# Nanobody design against an HTH IS408-type domain

The nanobody covers a largely helical, arginine-rich surface of an HTH IS408-type domain-containing protein from Actinomycetes. Beside the charges lie a patch of leucine and alanine side chains and a short glycine-containing loop.

Target sequence: MVRKIQAKLVLRLRAQGLSGRAIARSQGMSRRSVSDVLDAARAVGVGWDDVAGKTDGEVYALLFPGRGERESVYEQPDWARVHRELARVGVTLRILHGEYADGCRRTGKPHMGYDRFCKLYAAYVQKLA

Starting nanobody: EVQLLESGGGLVQPGGSLRLSCAASGRDLSNYAMAWFRQAPGKERELVSEIEDDGDTDYADSVKGRFTISRDNSKNTLYLQMNSLKPEDTAVYYCNAASWSGGRLTQYWGQGTLVTVSS

The two are predicted to dock like this:
Amino acid sequence: MVRKIQAKLVLRLRAQGLSGRAIARSQGMSRRSVSDVLDAARAVGVGWDDVAGKTDGEVYALLFPGRGERESVYEQPDWARVHRELARVGVTLRILHGEYADGCRRTGKPHMGYDRFCKLYAAYVQKLA
Amino acid sequence: EVQLLESGGGLVQPGGSLRLSCAASGRDLSNYAMAWFRQAPGKERELVSEIEDDGDTDYADSVKGRFTISRDNSKNTLYLQMNSLKPEDTAVYYCNAASWSGGRLTQYWGQGTLVTVSS
Repeated sequence: MVRKIQAKLVLRLRAQGLSGRAIARSQGMSRRSVSDVLDAARAVGVGWDDVAGKTDGEVYALLFPGRGERESVYEQPDWARVHRELARVGVTLRILHGEYADGCRRTGKPHMGYDRFCKLYAAYVQKLA
Repeated sequence: EVQLLESGGGLVQPGGSLRLSCAASGRDLSNYAMAWFRQAPGKERELVSEIEDDGDTDYADSVKGRFTISRDNSKNTLYLQMNSLKPEDTAVYYCNAASWSGGRLTQYWGQGTLVTVSS
């Protein structure tokens, strides 16, 4: 599995002339994970020069849309659902965090705390604008 | 102008074999990584196999042991030998050539060849 910090690094090393095998060995990645990055880059049409100025998170999102939050330490909330449910009478972010945390506990996955949940929801709403 | 022309697609029964070719013109692609991608109706395009300029190969798990990628630089041609074909292999197969040198991705795509595996 490709981590956020690995996607940009793979593109840099490939541009420097390292083979996929050499990148995998030097970075402790599977050969398949290196290929996943390079194949995503082919599909999007980007090389190192196109991503050099972006953060690791931005590169990862460009190459693997829809994956970013799911590869963090915490299971990501369904932000679209959270946004819709907040419009309902009596529904609060505290309630929705509780439901999210309960879901994570049922699947044995770590969950984020309430403060981080609220911060990330605010970031989601800003992206909608 | 660089062109990649795929051929060898067709209709074949399950268990059968096909050999795809991708003839390149307009540039010597010996120092490019080359690959086969495929896209089935309603699905995202996916990597099937790749061969790097140093000869290193990689395969999607779904085709390992059944498909073999190779290249002939003297003919500027990429090949895919497909054995033990299954209905799930039905797709348009695309040839790709890519160079990552110097930070600039230079790549070319073919127009594709249809492979249908059906009884």

Numbering is sequential along each chain and follows no antibody scheme. All structures here are predicted, and each effect comes from comparing computed interfaces rather than from measurement.

At the start, acidic residues of the binder's CDR2 face target R21, R31 and R42, while framework F37 and L47 rest on target D39. In CDR3, W100 lies against target L11, R14, L38, A41 and R42, and G103 and L105 follow the target segment from G45 to D49. All swaps are in the binder.

1. D58G, S101F and G103A together weaken predicted binding relative to the start. Glycine gives up D58's packing against target R31 and its hydrogen bond to target S35, and F101 finds no lasting partner. A103 keeps the backbone bond to target D49 but loses the one to W48. New salt bridges elsewhere apparently fail to compensate, though no single swap can be blamed.

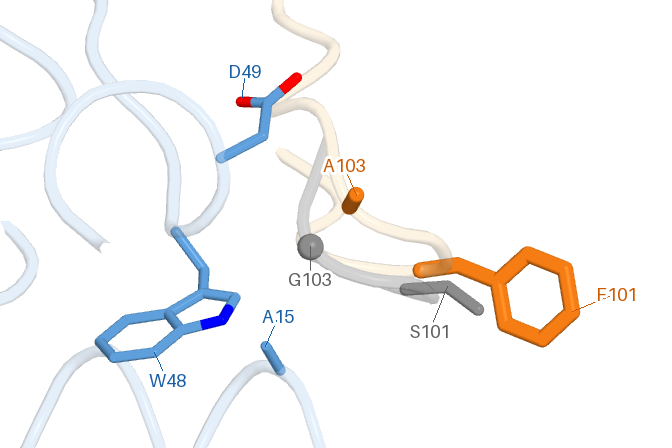
G103A and S101F near target A15, W48 and D49, with old side chains gray, new ones orange and target residues blue. Here and below, any dashes link polar atoms that lie close in one sampled model; the text follows the consensus of the predictions, so the two can differ.

2. S101K alone leaves predicted binding about the same. Lysine, like serine, only grazes target A15. Binder G102 gains a backbone hydrogen bond to that alanine without evident benefit, and the starting design stays.

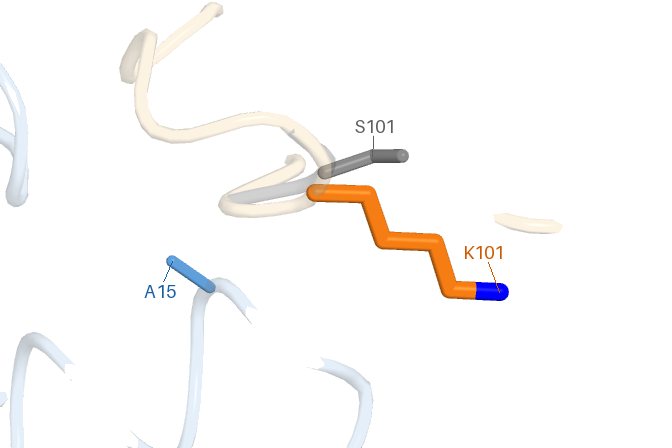
S101K beside target A15.

3. The variant with E52Y, L105F and Q107K underperforms badly in silico. It cannot be placed reliably on the target, so its contacts are unknown. Tyrosine cannot make E52's salt bridge to target R31, and lysine brings a positive charge to where Q107 met target R42. Either could contribute, as could the bulkier ring at 105.

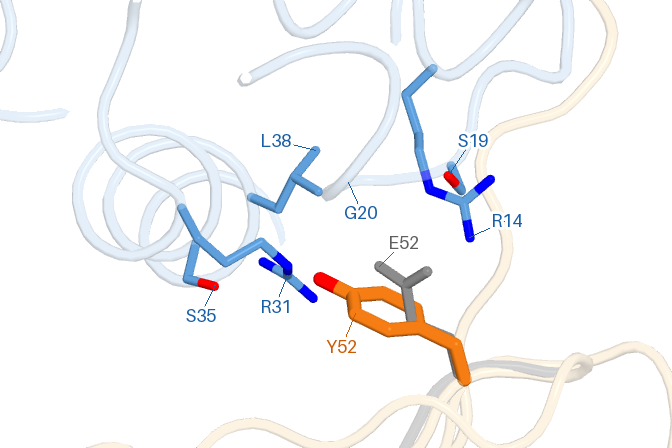
E52Y laid onto the earlier design's pose, with target R14, S19, G20, R31, S35 and L38.

4. D53S is favored by the calculation and gives the best design so far. The aspartate only brushes target R14, and serine makes no persistent contact. Neighboring binder E52 gains a salt bridge to that arginine, so the benefit may be indirect.

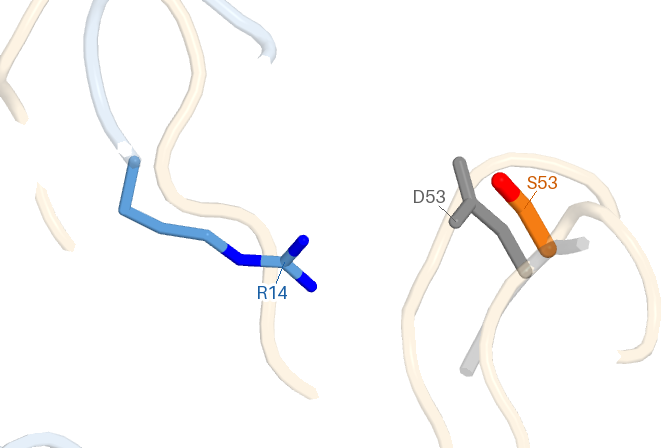
D53S beside target R14.

5. With E50D, D58H and A98L added to the D53S design, predicted binding is much weaker. No dependable pose emerges. A shorter acid may not reach target R31 and R42 as E50 does, histidine may disturb D58's contacts with target R31 and S35, and leucine may crowd target R42. This variant cannot separate those possibilities.

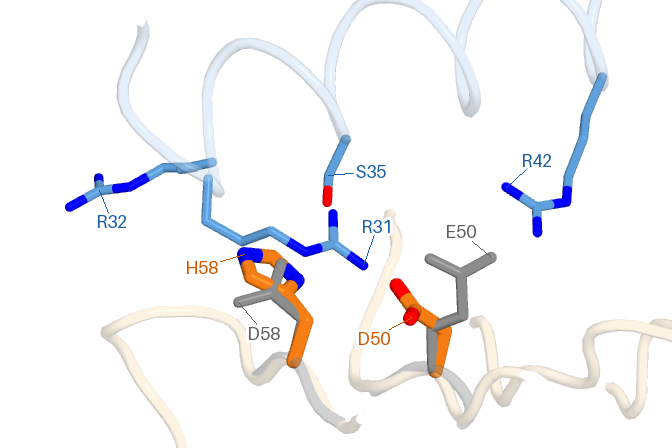
E50D and D58H laid onto the earlier design's pose, with target R31, R32, S35 and R42.

6. W100N by itself is expected to hurt greatly. In the best design so far, the indole spans target L11, R14, L38, A41, R42 and G47, and with asparagine the binder's placement becomes uncertain. A small polar amide presumably cannot cover those aliphatic side chains and arginine stems.

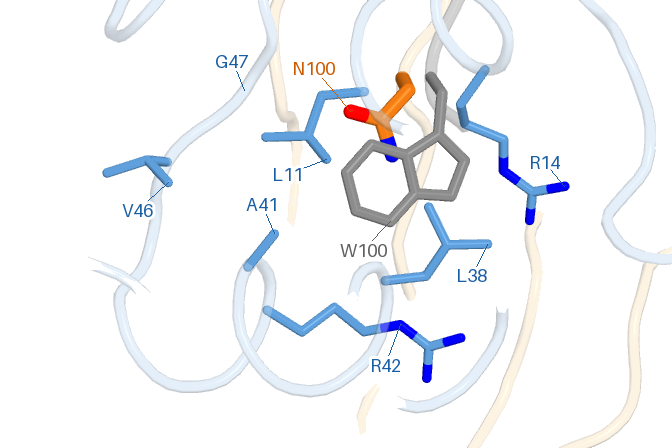
W100N among target L11, R14, L38, A41, R42, V46 and G47.

7. A33D, S99D and T106Y make no appreciable difference in silico and are not kept. Where A33 merely skims target R14 and R42, D33 forms a salt bridge with the former. Positions 99 and 106 stay out of steady contact. The contacts do not explain why the added bridge brings no gain.

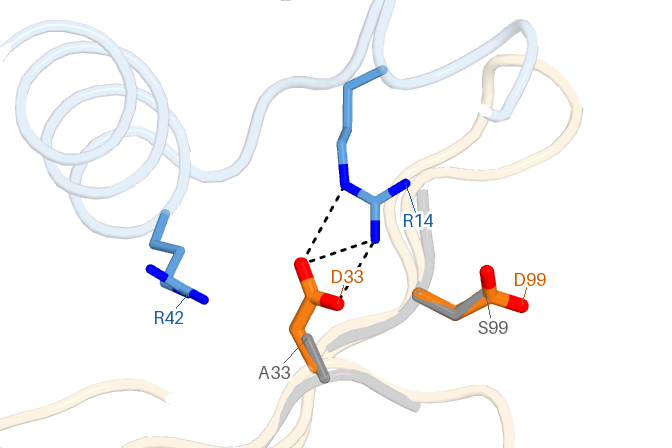
A33D and S99D with target R14 and R42.

8. Combining D56E, A98S and G102S also leaves predicted binding essentially level, so the D53S design stands. Position 56 trades salt bridges with target R21 and R31 for a hydrogen bond to target S19, while both serines remain marginal contacts. This suggests that D56's bridges are dispensable.

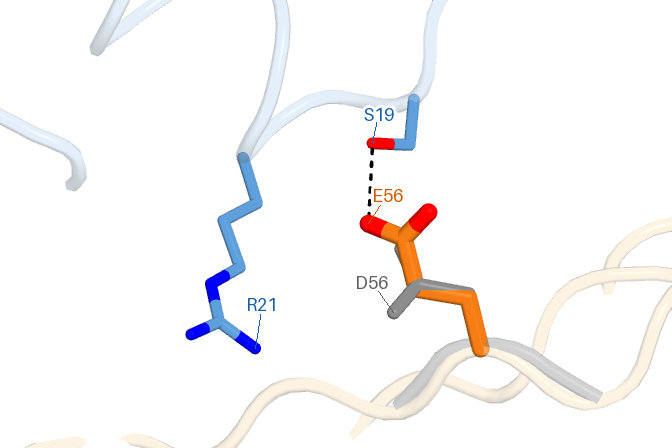
D56E with target S19 and R21, the old binder laid onto the new pose.

9. The variant carrying A33D, Y59R and S101K is expected to be a stronger binder, and all three join D53S in the best design so far. D33 pairs with target R14 and makes a backbone hydrogen bond to target R42. Position 59, previously without a stable contact, now bonds through its backbone to target R32, which also gains a salt bridge from binder D58. Binder E50 and E52 each lose a bridge, and K101 hardly reaches target A15. Since A33D and S101K appeared in neutral variants, Y59R is tempting to credit, but it is never tested alone.

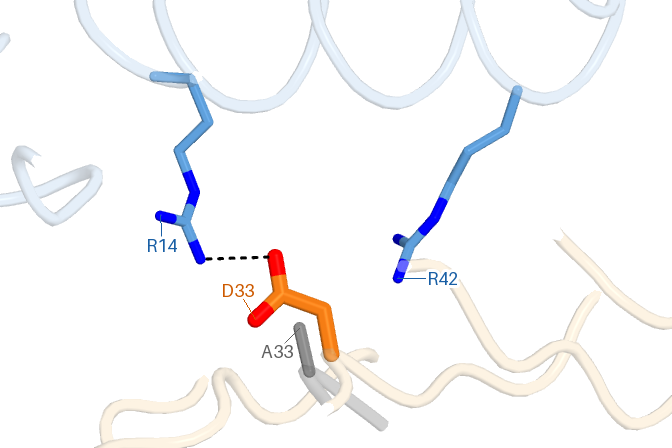
A33D with target R14 and R42.

10. R59K, A98V and W100L are disfavored against this new design. Leucine retains contact with target R14, L38 and A41 but lets go of L11 and R42, consistent with too small a hydrophobic surface. K59 also loses the backbone bond to target R32, whereas V98 sits against target R42 as alanine did.

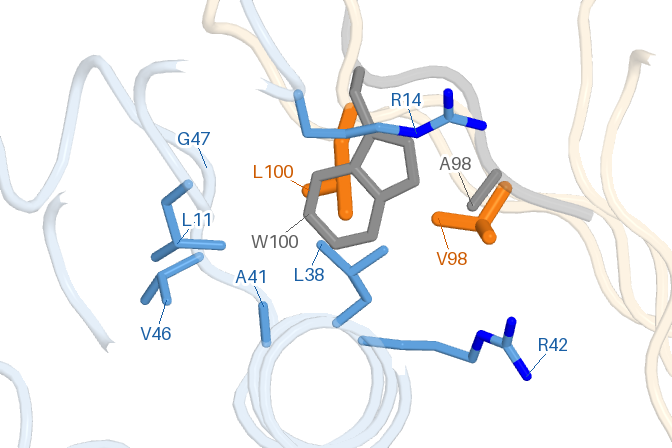
W100L and A98V with target L11, R14, L38, A41, R42, V46 and G47.

11. With S53D, D56G and S99D, the design outperforms the best so far in silico, and all three are carried forward. The restored D53 now forms a salt bridge with target R14, as does binder E52, so with D33 three acids surround that arginine. G56 surrenders the bridges to target R21 and R31, and D99 has no consistent partner. The acid cluster is a plausible source of the gain, but removing D53 was favored earlier, so its value seems to depend on its neighbors.

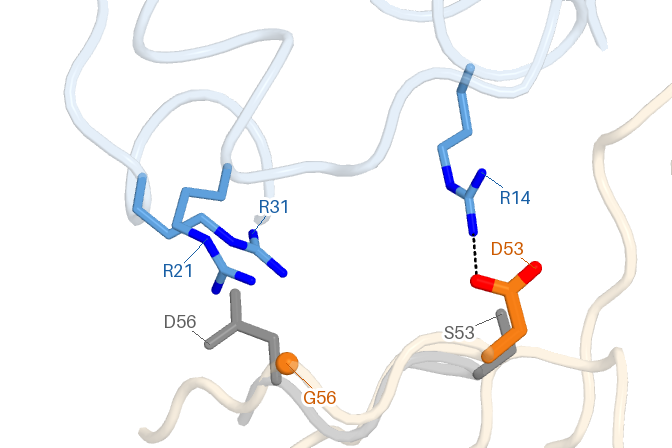
D56G and S53D with target R14, R21 and R31.

12. M34Q, D54H and K101R give weaker predicted binding. H54 settles against target S19, R101 loses the lysine's contact with target G17, and position 34 stays peripheral. The cost may lie elsewhere, since binder E52, D58 and W109 lose contacts with target R14, R31 and R42, respectively.

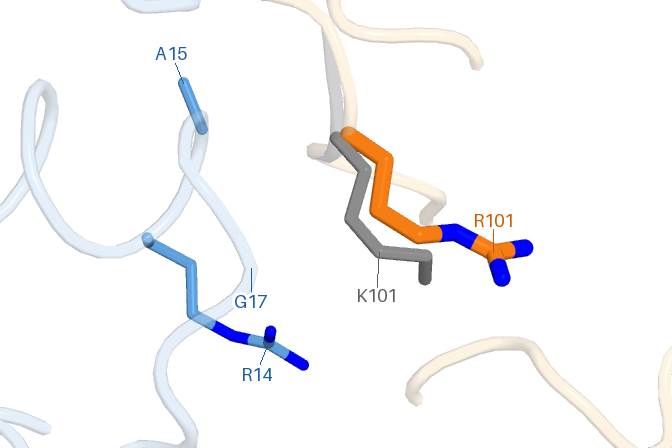
K101R near target R14, A15 and G17.

13. E52R, G56N and W100M are strongly disfavored by the calculation. Reversing the charge at 52 removes the bridges to target R14 and R31, and the arginine pairs instead with target D39, close to the like charge of R42. Methionine keeps only target L38 of the tryptophan's partners, while N56 makes just a glancing contact. The losses at 52 and 100 probably both matter.

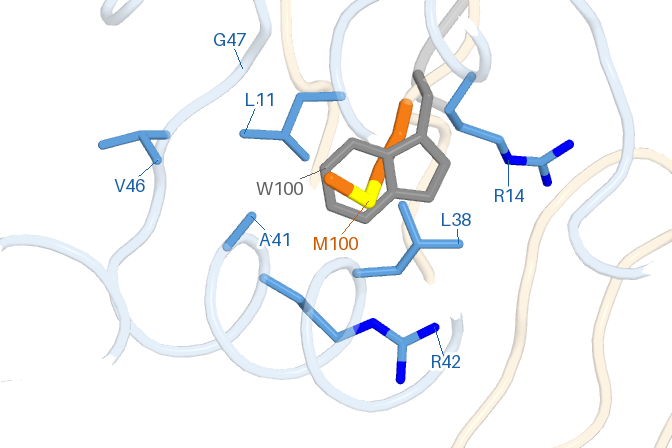
W100M among target L11, R14, L38, A41, R42, V46 and G47.

14. Swapping in W100Y, K101S and L105F is expected to make a far weaker binder. The model offers no trustworthy pose to inspect. Tyrosine may not replace the broader indole, or phenylalanine may fit poorly where L105 meets target G45 and V46. Both variants containing L105F fare badly, but neither isolates it.

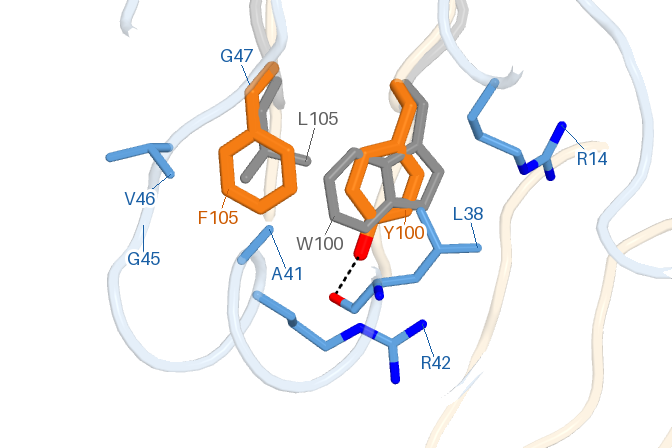
W100Y and L105F with target R14, L38, A41, R42, G45, V46 and G47.

15. A35Y, E52Q and K101I underperform by a wide margin in silico. Q52 hydrogen-bonds to target R31 and S35 but cannot make the glutamate's salt bridges, and I101 scarcely meets the target. Y35 presses on target R42, while binder E50 loses its bridge to that arginine and binder F37 and L47 leave target D39. Lost charge and added bulk may together unsettle the interface.

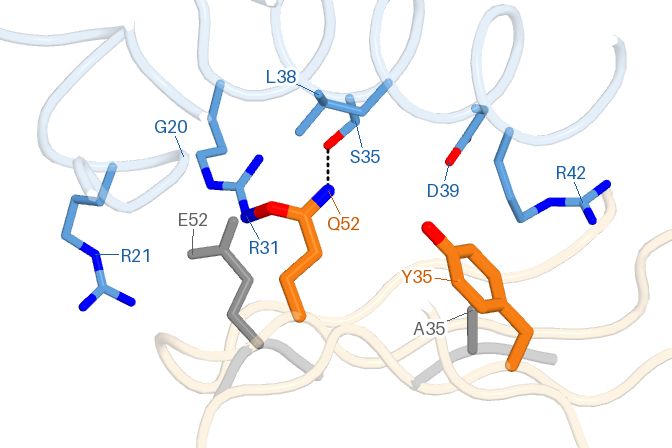
E52Q and A35Y with target G20, R21, R31, S35, L38, D39 and R42.

The best design overall is variant 11, with predicted binding far stronger than at the start and a confidently modelled interface. It carries A33D, D56G, Y59R, S99D and S101K, with position 53 back to aspartate.

Final nanobody: EVQLLESGGGLVQPGGSLRLSCAASGRDLSNYDMAWFRQAPGKERELVSEIEDDGGTDRADSVKGRFTISRDNSKNTLYLQMNSLKPEDTAVYYCNAADWKGGRLTQYWGQGTLVTVSS

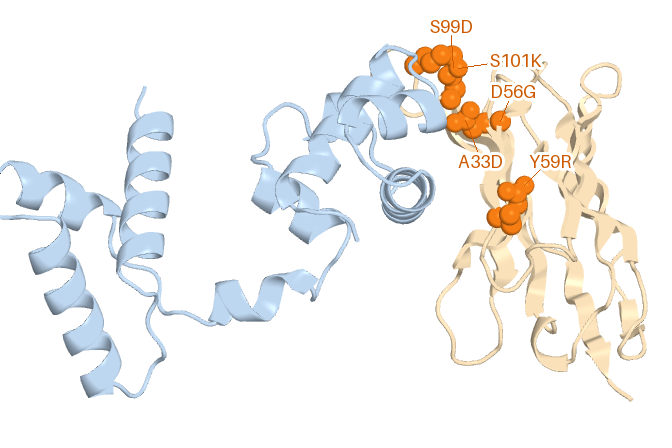
The final complex, with the target pale blue, the binder pale orange and side chains that differ from the start as orange spheres.

The predictions favor a binder that meets this target's arginines with acids: D33, E52 and D53 around target R14, E50 and E52 at target R31, E50 at target R42, and D58 at target R32. They also favor tryptophan at 100 over the hydrophobic patch, the requirement best supported by a single swap. Around these, the preferred design keeps L105 on target G45 and V46, the G103 backbone bonded to target W48 and D49, the R59 backbone bonded to target R32, and F37 and L47 on target D39. Binder position 56 can do without its acid, and 101 accepts serine or lysine.

The calculations argue against shrinking W100 and, on the evidence of combined swaps only, against removing the charge at 52 or 58, shortening E50, or placing bulky side chains at 35, 98 or 105.